Researcher: The binder covers a largely helical surface of RhaR, an HTH-type transcriptional activator from Bacteroidota, where small hydrophobic side chains lie among charged ones.

The target sequence is: MLLTIRNMVCDRCKAAVWRVITAQGLAVRHVELGEVELGGQPTLDDLHKLNAALQAEGFELVDDRDAALIARIKAVIVKLVHHSGDTDGRVKLAAHVADALHKDYSTLSALFSQVEGITIEHYFLLQRLERVKELIKYGELNLSEIAFRTGFSSVAHLSTQFKKLTGMTPSAFKKMGQGRKELDKVG

The starting minibinder is: NDRDFAERFRRLRLAQDRFRDAILAIEARDGEVSPAAARAVFDETLRDTGVPAPANLSFSPSDTAEDIIYQFEDFIFGEIERLLNQ

Co-folded model of the target and the binder:
């Protein structure tokens, strides 16, 4: 059973949530930020007691409707990142998400921030930077082509955002992967 | 239902990440990816993630590792699109 948990946004939070679930006598298969997979088939009473225990530690179970809405926002964003081939401004993040989900963006943004601990806009940036890493690994595109495909205005804009979030430039990241490839070919 | 959406989306994302990383690892090790190796990674990834197999996805000897990865990406994002439209 997959559960979405509010305020589980750091590794210390994961450990706390894991302890709370285990103390309730429930099996845990997997814990990620904001998500837990339980083993077996917990009853509604088990989940009610679990939620009360989580709330005592500053966490909360997100209901199934809100959890699905968060997952739909994420799916729309990752699809947008993979289908967007340019930055021409025809695709506005807020309008695209609101239209795809048939809901007011401020409502979606509030829910997403309350559950995920980051904004929809920040999540979109993170997904674009993950796509940049993937395209660098594929080795087909140069950094200018990657910036264009992933919606950055320039290599300089991409490099600033990439370094801010990863600690290195895209060029350094590419050279690190390329260096490993060159060594493998020599061996 | 709502819980089913979140779980199916998670499985599709996991499948994409696992397949890509496995194909890149084979290319790094062997310098190429054979159709047989690509098929083995494909079958294992779908089995481990519970993503249903597409009827018509196949790999040719002329496919690069990148071609193989893009074919799987097209499948995964087709499934994400289908899931969003349910």
């Amino acid at each position: 059973m997959l559960l979405t948990i509010r305020n589980m946004v750091c590794d210390r939070c994961k450990a706390a949530v894991w302890r709370v679930i285990t103390a309730q006598g429930l099996a845990v298969r997997h814990v990620e930020l904001g998500e837990v997979e339980l083993g077996g088939q917990p009853t509604l009473d088990d989940l009610h007691k679990l939620n009360a225990a989580l709330q005592a530690e500053g966490f909360e179970l997100v209901d199934d409707r809100d959890a699905a809405l968060i997952a739909r926002i994420k799916a729309v964003i990752v699809k947008l990142v993979h289908h967007s081939g340019d930055t021409d401004g025809r695709v506005k993040l807020a309008a695209h998400v609101a239209d795809a989900l048939h809901k007011d963006y401020s409502t979606l943004s509030a829910l997403f921030s309350q559950v995920e601990g980051i904004t929809i806009e920040h999540y979109f940036l993170l997904q674009r930077l993950e796509r940049v890493k993937e395209l660098i690994k594929y080795g087909e595109l140069n950094l200018s082509e990657i910036a264009f495909r992933t919606g950055f205005s320039s290599v300089a804009h991409l490099s600033t955002q990439f370094k801010k979030l990863t600690g290195m430039t895209p060029s350094a990241f590419k050279k690190m992967g390329q260096g490993r490839k060159e060594l493998d070919k020599v061996g | 239902n709502d819980r089913d959406f979140a779980e199916r989306f998670r499985r599709l994302r996991l499948a994409q990440d696992r397949f890509r990383d496995a194909i890149l690892a084979i290319e790094a090790r062997d310098g190429e990816v054979s159709p047989a190796a690509a098929r083995a990674v494909f079958d294992e990834t779908l089995r481990d993630t519970g993503v249903p197999a597409p009827a018509n996805l196949s790999f040719s000897p002329s496919d690069t590792a990148e071609d193989i990865i893009y074919q799987f990406e097209d499948f995964i994002f087709g499934e994400i699109e289908r899931l969003l439209n349910q």

How do they meet?

Modeller: Through the binder's first and third helices. Its Phe5, Phe9, Phe77 and Leu84 cover the target helix from Ala71 to His82, while its Arg3 pairs with target Asp64. Every structure here, and every gain, loss or lack of effect, is computed rather than measured.

Researcher: With that design as the reference, what does p.Arg13Pro do in the first helix?

Modeller: Predicted binding is essentially unchanged. Arginine's hydrogen bond to target Gln127 disappears, proline finds no lasting partner, and the binder sits differently. The starting design remains the reference.

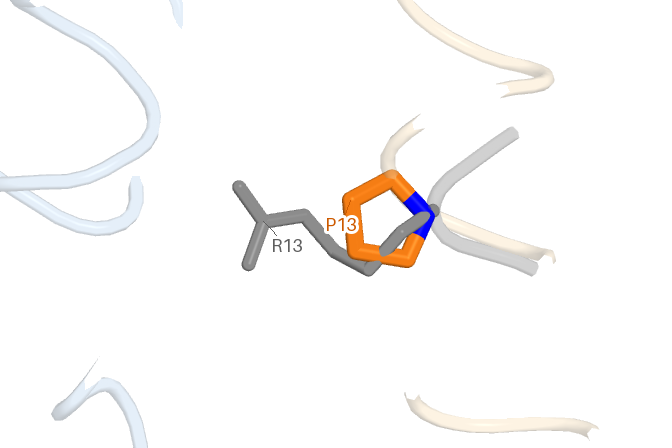
For p.Arg13Pro, the old binder is overlaid on the new pose, with the old side chain gray and the new orange; target residues, blue in close-ups, are too distant to appear. Only one of the repeated predictions is pictured each time, with dashes for its possible hydrogen bonds; the text follows the consensus of the predictions, so the two can differ.

Researcher: And p.Arg13Lys?

Modeller: The modelled interface improves, making this variant the reference. Lysine trades the hydrogen bond to target Gln127 for packing against Val78. Its flexible hydrocarbon stem may suit that hydrophobic spot while preserving the positive charge.

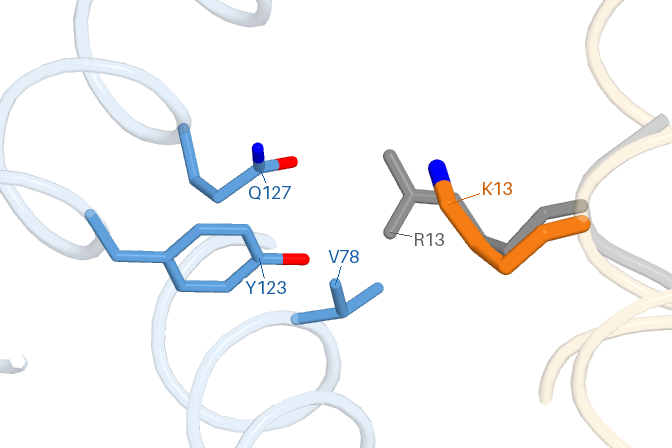
The p.Arg13Lys replacement is shown with target Val78, Tyr123 and Gln127.

Researcher: What about p.Asp21Lys/p.Leu84Ala, in the first and third helices?

Modeller: Predicted binding is greatly reduced, and neither replacement is kept. Asp21 has no stable target contact, whereas Leu84 covers target Ala75 and Val76. Losing that hydrophobic cover is a plausible cause, but the variant cannot be placed reliably, and the charge reversal may also matter.

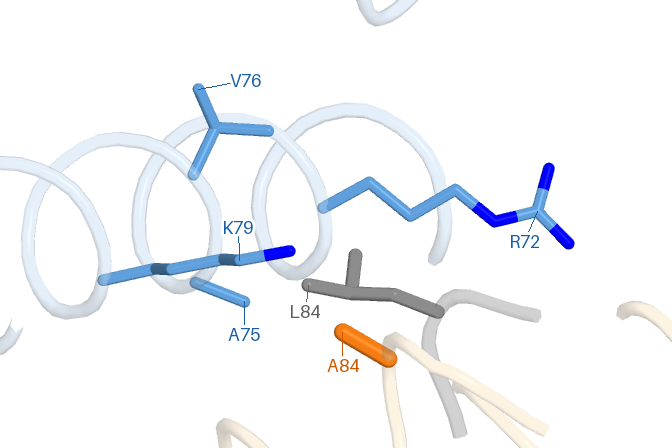
The p.Leu84Ala site appears with target Arg72, Ala75, Val76 and Lys79.

Researcher: How does p.Arg20Tyr fare in the first helix?

Modeller: Predicted affinity is lower, so arginine stays. It forms a salt bridge with target Glu134, while tyrosine only grazes Lys133 and Glu134. Losing the charge pair may be costly in this background.

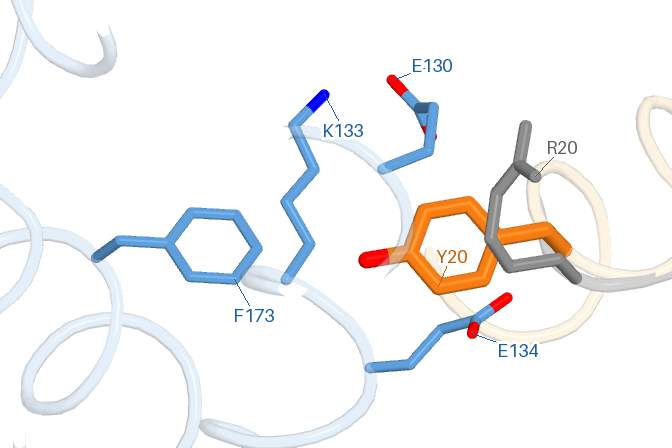
An overlay shows p.Arg20Tyr with target Glu130, Lys133 and Glu134.

Researcher: What follows from p.Glu66Lys in the third helix?

Modeller: The modelled interaction gets stronger, and this becomes the reference. Glutamate lies against target Tyr138 with its negative charge near Glu140. Lysine packs against both, probably relieving that repulsion.

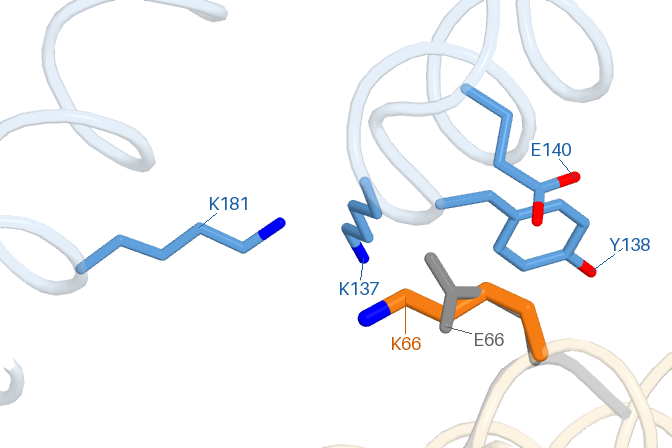
Target Lys137, Tyr138 and Glu140 accompany p.Glu66Lys.

Researcher: And p.Phe9Leu/p.Ala28Leu, both in the first helix?

Modeller: The modelled interface deteriorates sharply, and the pair is dropped. Phe9 contacts target Lys74 and Ala75, but the smaller leucine retains only Ala75. Position 28 goes from brushing target Asp184 to resting on Lys181, and binder Arg10 loses its salt bridge to target Glu37. The missing ring may matter, though neither replacement is isolated.

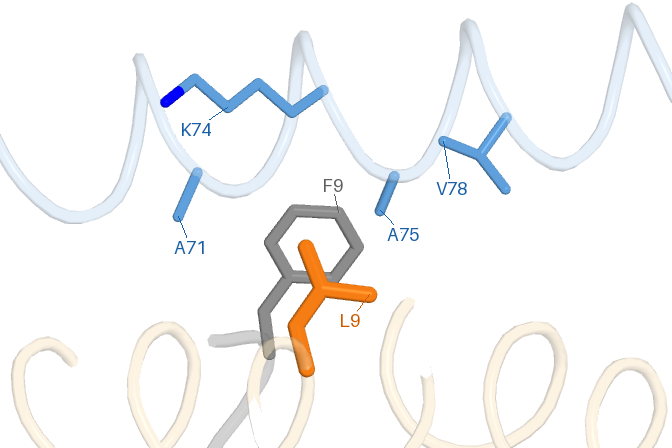
Here p.Phe9Leu is drawn with target Ala71, Lys74, Ala75 and Val78.

Researcher: What does p.Phe5Leu do, one helical turn earlier?

Modeller: Predicted affinity is much lower, so phenylalanine stays. Leucine keeps target Arg72 but contacts Ala68 instead of Ala71. Binder Arg10, Glu73 and Phe77 also lose contacts, although the binder's tail gains backbone hydrogen bonds to Arg72. The broad ring seems to seat the helix in a way leucine cannot.

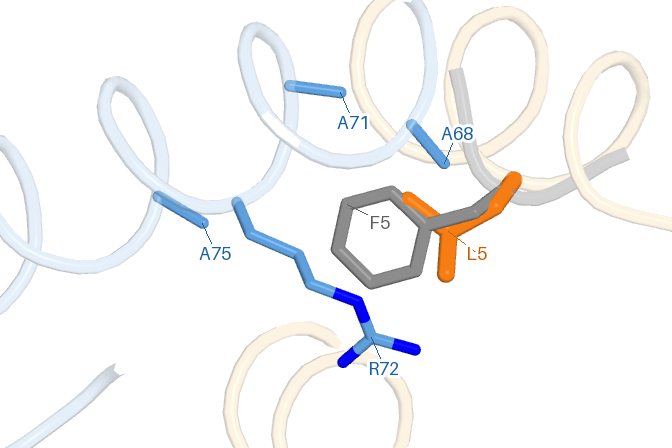
The view of p.Phe5Leu includes target Ala68, Ala71 and Arg72.

Researcher: What happens with p.Arg20Tyr now that the binder carries Lys66?

Modeller: Predicted binding is about the same, and the reference holds. The salt bridge to target Glu134 goes again, but tyrosine now packs against Lys133, Glu134 and Tyr138, and a positive charge near Lys137 is removed. These changes may offset the loss.

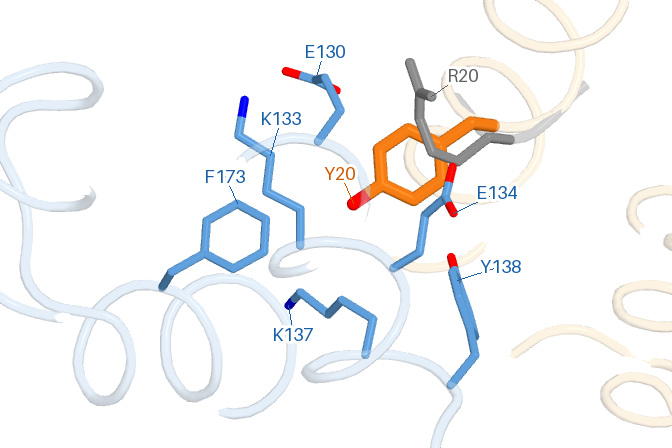
An overlay places p.Arg20Tyr among target Lys133, Glu134, Lys137 and Tyr138.

Researcher: And p.Arg3Ala, near the binder's amino terminus?

Modeller: Predicted affinity hardly moves, and arginine is retained. Arg3 touches target Met1, hydrogen-bonds to the Leu2 backbone and pairs with Asp64, whereas alanine merely brushes Asp64. The contacts do not explain why that costs so little.

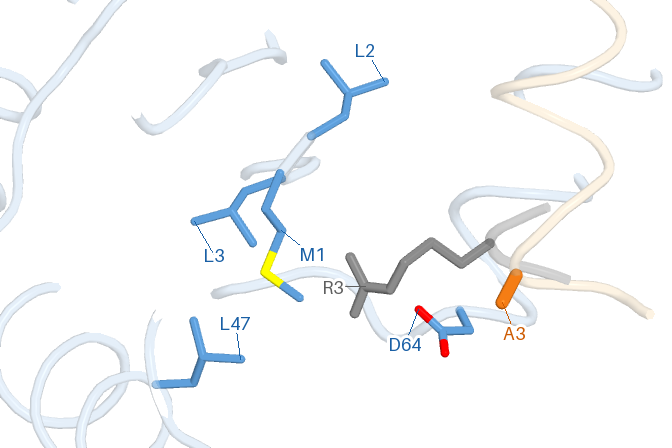
Target Met1, Leu2 and Asp64 frame p.Arg3Ala.

Researcher: What about p.Glu73Phe in the third helix?

Modeller: The modelled interaction stays about as strong, so the reference stands. Glutamate's salt bridge to target Arg131, hydrogen bond to Tyr138 and contact with His82 give way to packing against Glu134. Removing a negative charge beside Glu134 may balance those losses.

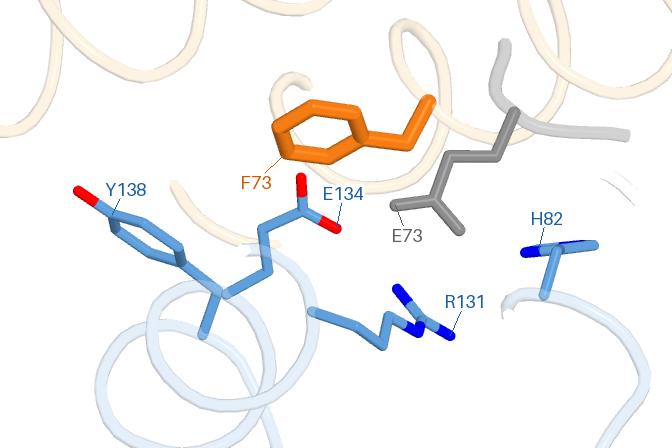
The p.Glu73Phe replacement appears with target His82, Arg131, Glu134 and Tyr138.

Researcher: How does p.Lys66Pro/p.Tyr70Ser fare in that helix?

Modeller: Predicted binding is reduced, and neither is adopted. Proline keeps lysine's contacts with target Tyr138 and Glu140, but serine loses Tyr70's packing against Tyr138. Either the lost aromatic contact or proline's backbone constraints could be responsible.

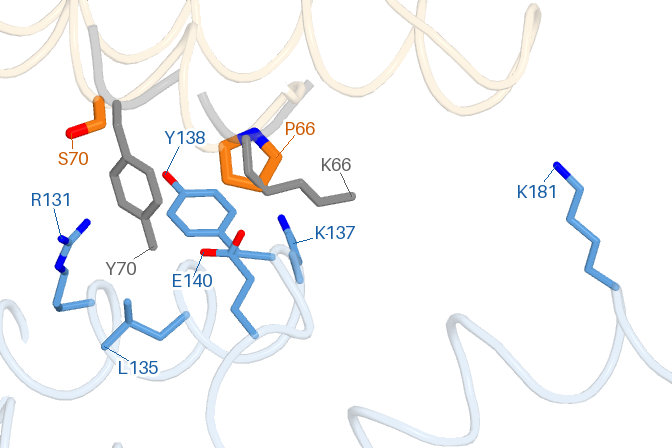
Both sites of p.Lys66Pro/p.Tyr70Ser are shown with target Leu135, Tyr138 and Glu140.

Researcher: And p.Ala28Lys/p.Lys66Leu?

Modeller: The modelled interaction gets far weaker, leaving the reference in place. Leucine still meets target Tyr138 and Glu140, while Lys28 loses only alanine's faint contact with target Asp184. These contacts explain neither the size of the drop nor which replacement causes it.

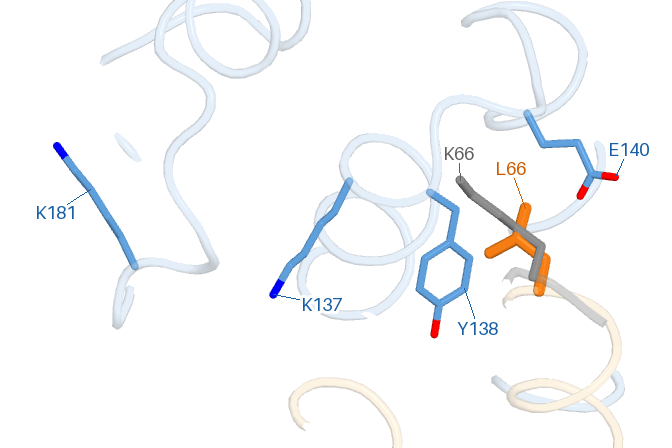
Here p.Lys66Leu is drawn with target Lys137, Tyr138 and Glu140.

Researcher: Back in the first helix, what does p.Arg3Ser do?

Modeller: It leaves predicted binding effectively unchanged and is not carried forward. Serine rests against target Asp64 without arginine's salt bridge or its hydrogen bond to Leu2. As with alanine, those interactions appear dispensable.

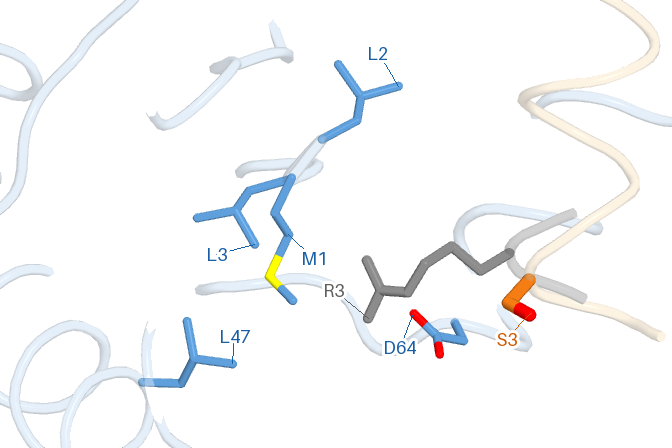
The view of p.Arg3Ser includes target Met1, Leu2 and Asp64.

Researcher: What about p.Glu32Gly/p.Lys66Ala, in a loop and the third helix?

Modeller: Predicted affinity is similar, so the reference stays. Neither loop residue holds a target contact. Alanine preserves packing against target Tyr138 and Glu140, and binder Thr64 gains a hydrogen bond to Glu140. This hints that position 66 need not be positive, although the loop replacement could mask a cost.

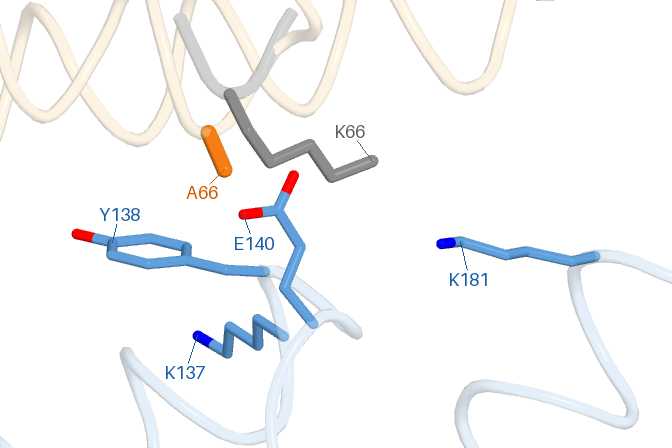
Target Lys137, Tyr138 and Glu140 are shown around p.Lys66Ala.

Researcher: And p.Ala6Ile/p.Gln16Lys, both in the first helix?

Modeller: Predicted binding is improved, and both enter the reference. Alanine only skims target Ala67 and Ala71, whereas isoleucine packs against Leu2, Ala67 and Ala68. Position 16 exchanges a glancing contact with target Tyr138 for a salt bridge to Glu134, despite the nearby positive Arg131. Fuller hydrophobic packing, charge pairing or both could supply the gain.

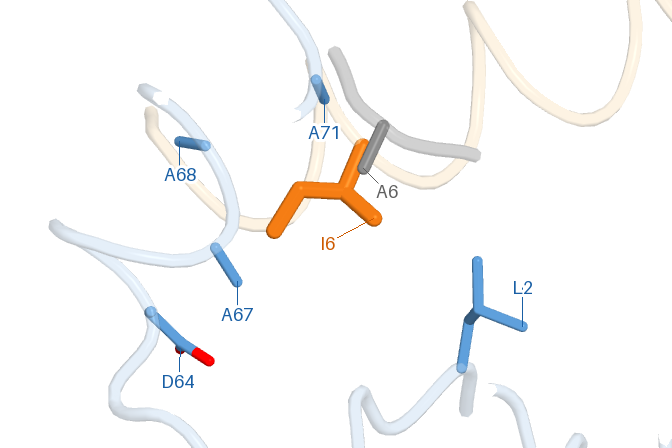
The p.Ala6Ile replacement appears with target Leu2, Ala67, Ala68 and Ala71.

Researcher: What follows from p.Ile6Leu/p.Glu7Met in the same helix?

Modeller: The modelled interface holds level, and the reference is kept. Leucine retains target Ala67 and Ala68 but loses Leu2, which position 7 only grazes as either glutamate or methionine. Both branched hydrophobic side chains seem to fit position 6.

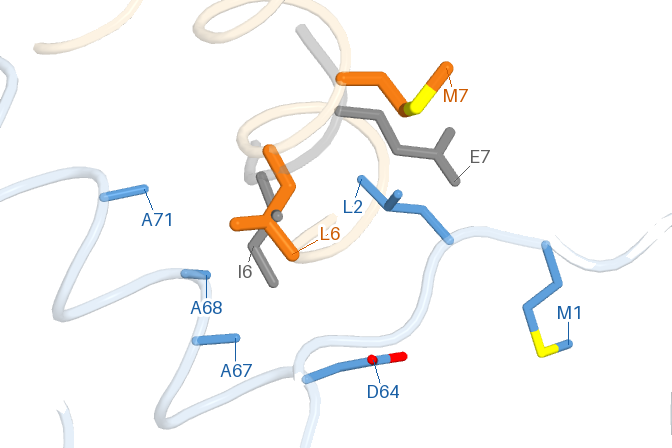
Target Leu2, Ala67 and Ala68 accompany p.Ile6Leu/p.Glu7Met.

Researcher: How does p.Arg3Trp/p.Leu83Trp fare, at opposite ends of the chain?

Modeller: Predicted affinity is far lower, so both are discarded. Trp3 lies against target Leu2, giving up arginine's polar bonds, and binder Asp2 loses contact with target Asp64 and Arg65. Position 83 scarcely reaches target Arg72 either way. Since small residues are tolerated at position 3, bulk is a likelier problem than lost charge, though Trp83 may contribute.

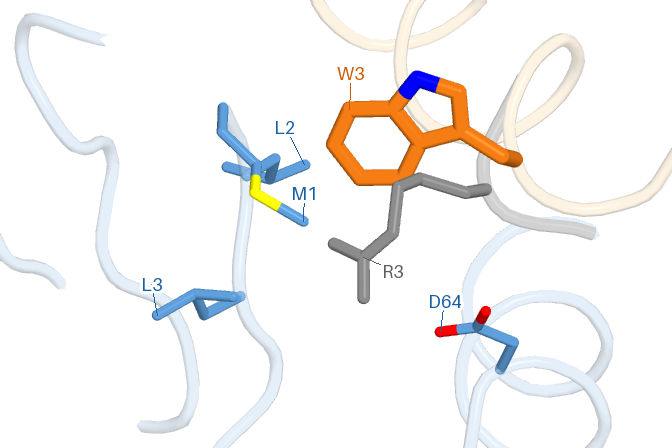
Here p.Arg3Trp is drawn with target Met1, Leu2 and Asp64.

Researcher: And p.Lys66Asp?

Modeller: The modelled interaction gets weaker, and lysine stays. Aspartate leaves target Tyr138 and Glu140 for salt bridges with Lys137 and Arg180. The binder shifts, separating its Phe9 from target Val78 and its Lys16 from Glu134. Repulsion from Glu140 may encourage a move that costs more than the new bridges return.

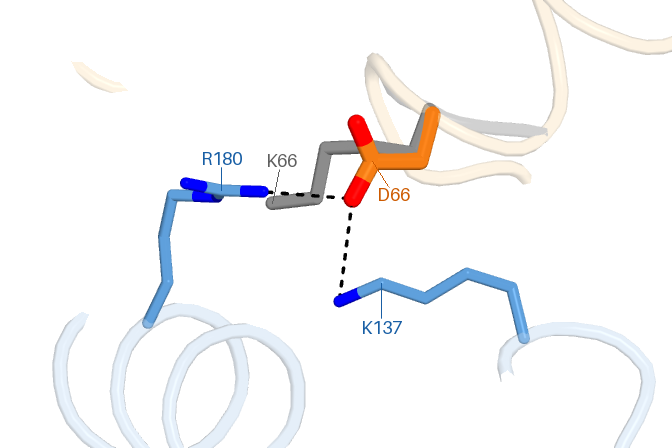
An overlay shows p.Lys66Asp with target Lys137 and Arg180.

Researcher: Which design is best overall?

Modeller: The one carrying p.Ala6Ile/p.Arg13Lys/p.Gln16Lys/p.Glu66Lys. Its predicted binding is greatly improved over the start, and its interface is modelled with confidence.

Its sequence is: NDRDFIERFRRLKLAKDRFRDAILAIEARDGEVSPAAARAVFDETLRDTGVPAPANLSFSPSDTAKDIIYQFEDFIFGEIERLLNQ

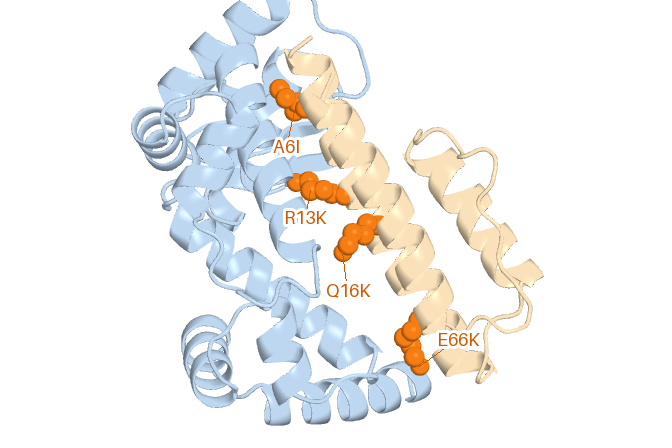
The whole final complex has the target in pale blue, the binder in pale orange and side chains that differ from the start as orange spheres.

Researcher: What does this target want from a binder?

Modeller: The predictions favor hydrophobic cover over the target helix from Ala67 to His82. The clearest case is the binder's aromatic Phe5. Paired replacements also point to keeping Phe9 and Leu84, with isoleucine or leucine at position 6, and the untested Phe77 extends that cover. Lysine is preferred at position 13, although its contact with target Val78 is not evident in the final complex.

Around target Glu134, Tyr138 and Glu140, they favor the binder's positive Lys16, Arg20 and Lys66 alongside aromatic Tyr70. Support for Lys16 and Tyr70 comes only from pairs, and Arg20's advantage depends on the background. Binder position 3 tolerates small residues, and position 73 accepts glutamate or phenylalanine.

The predictions argue against an acidic residue at binder position 66 and against trimming Phe5 to leucine. More tentatively, since these occur only in pairs, they disfavor larger residues at position 28, proline or leucine at 66, and tryptophans at 3 and 83.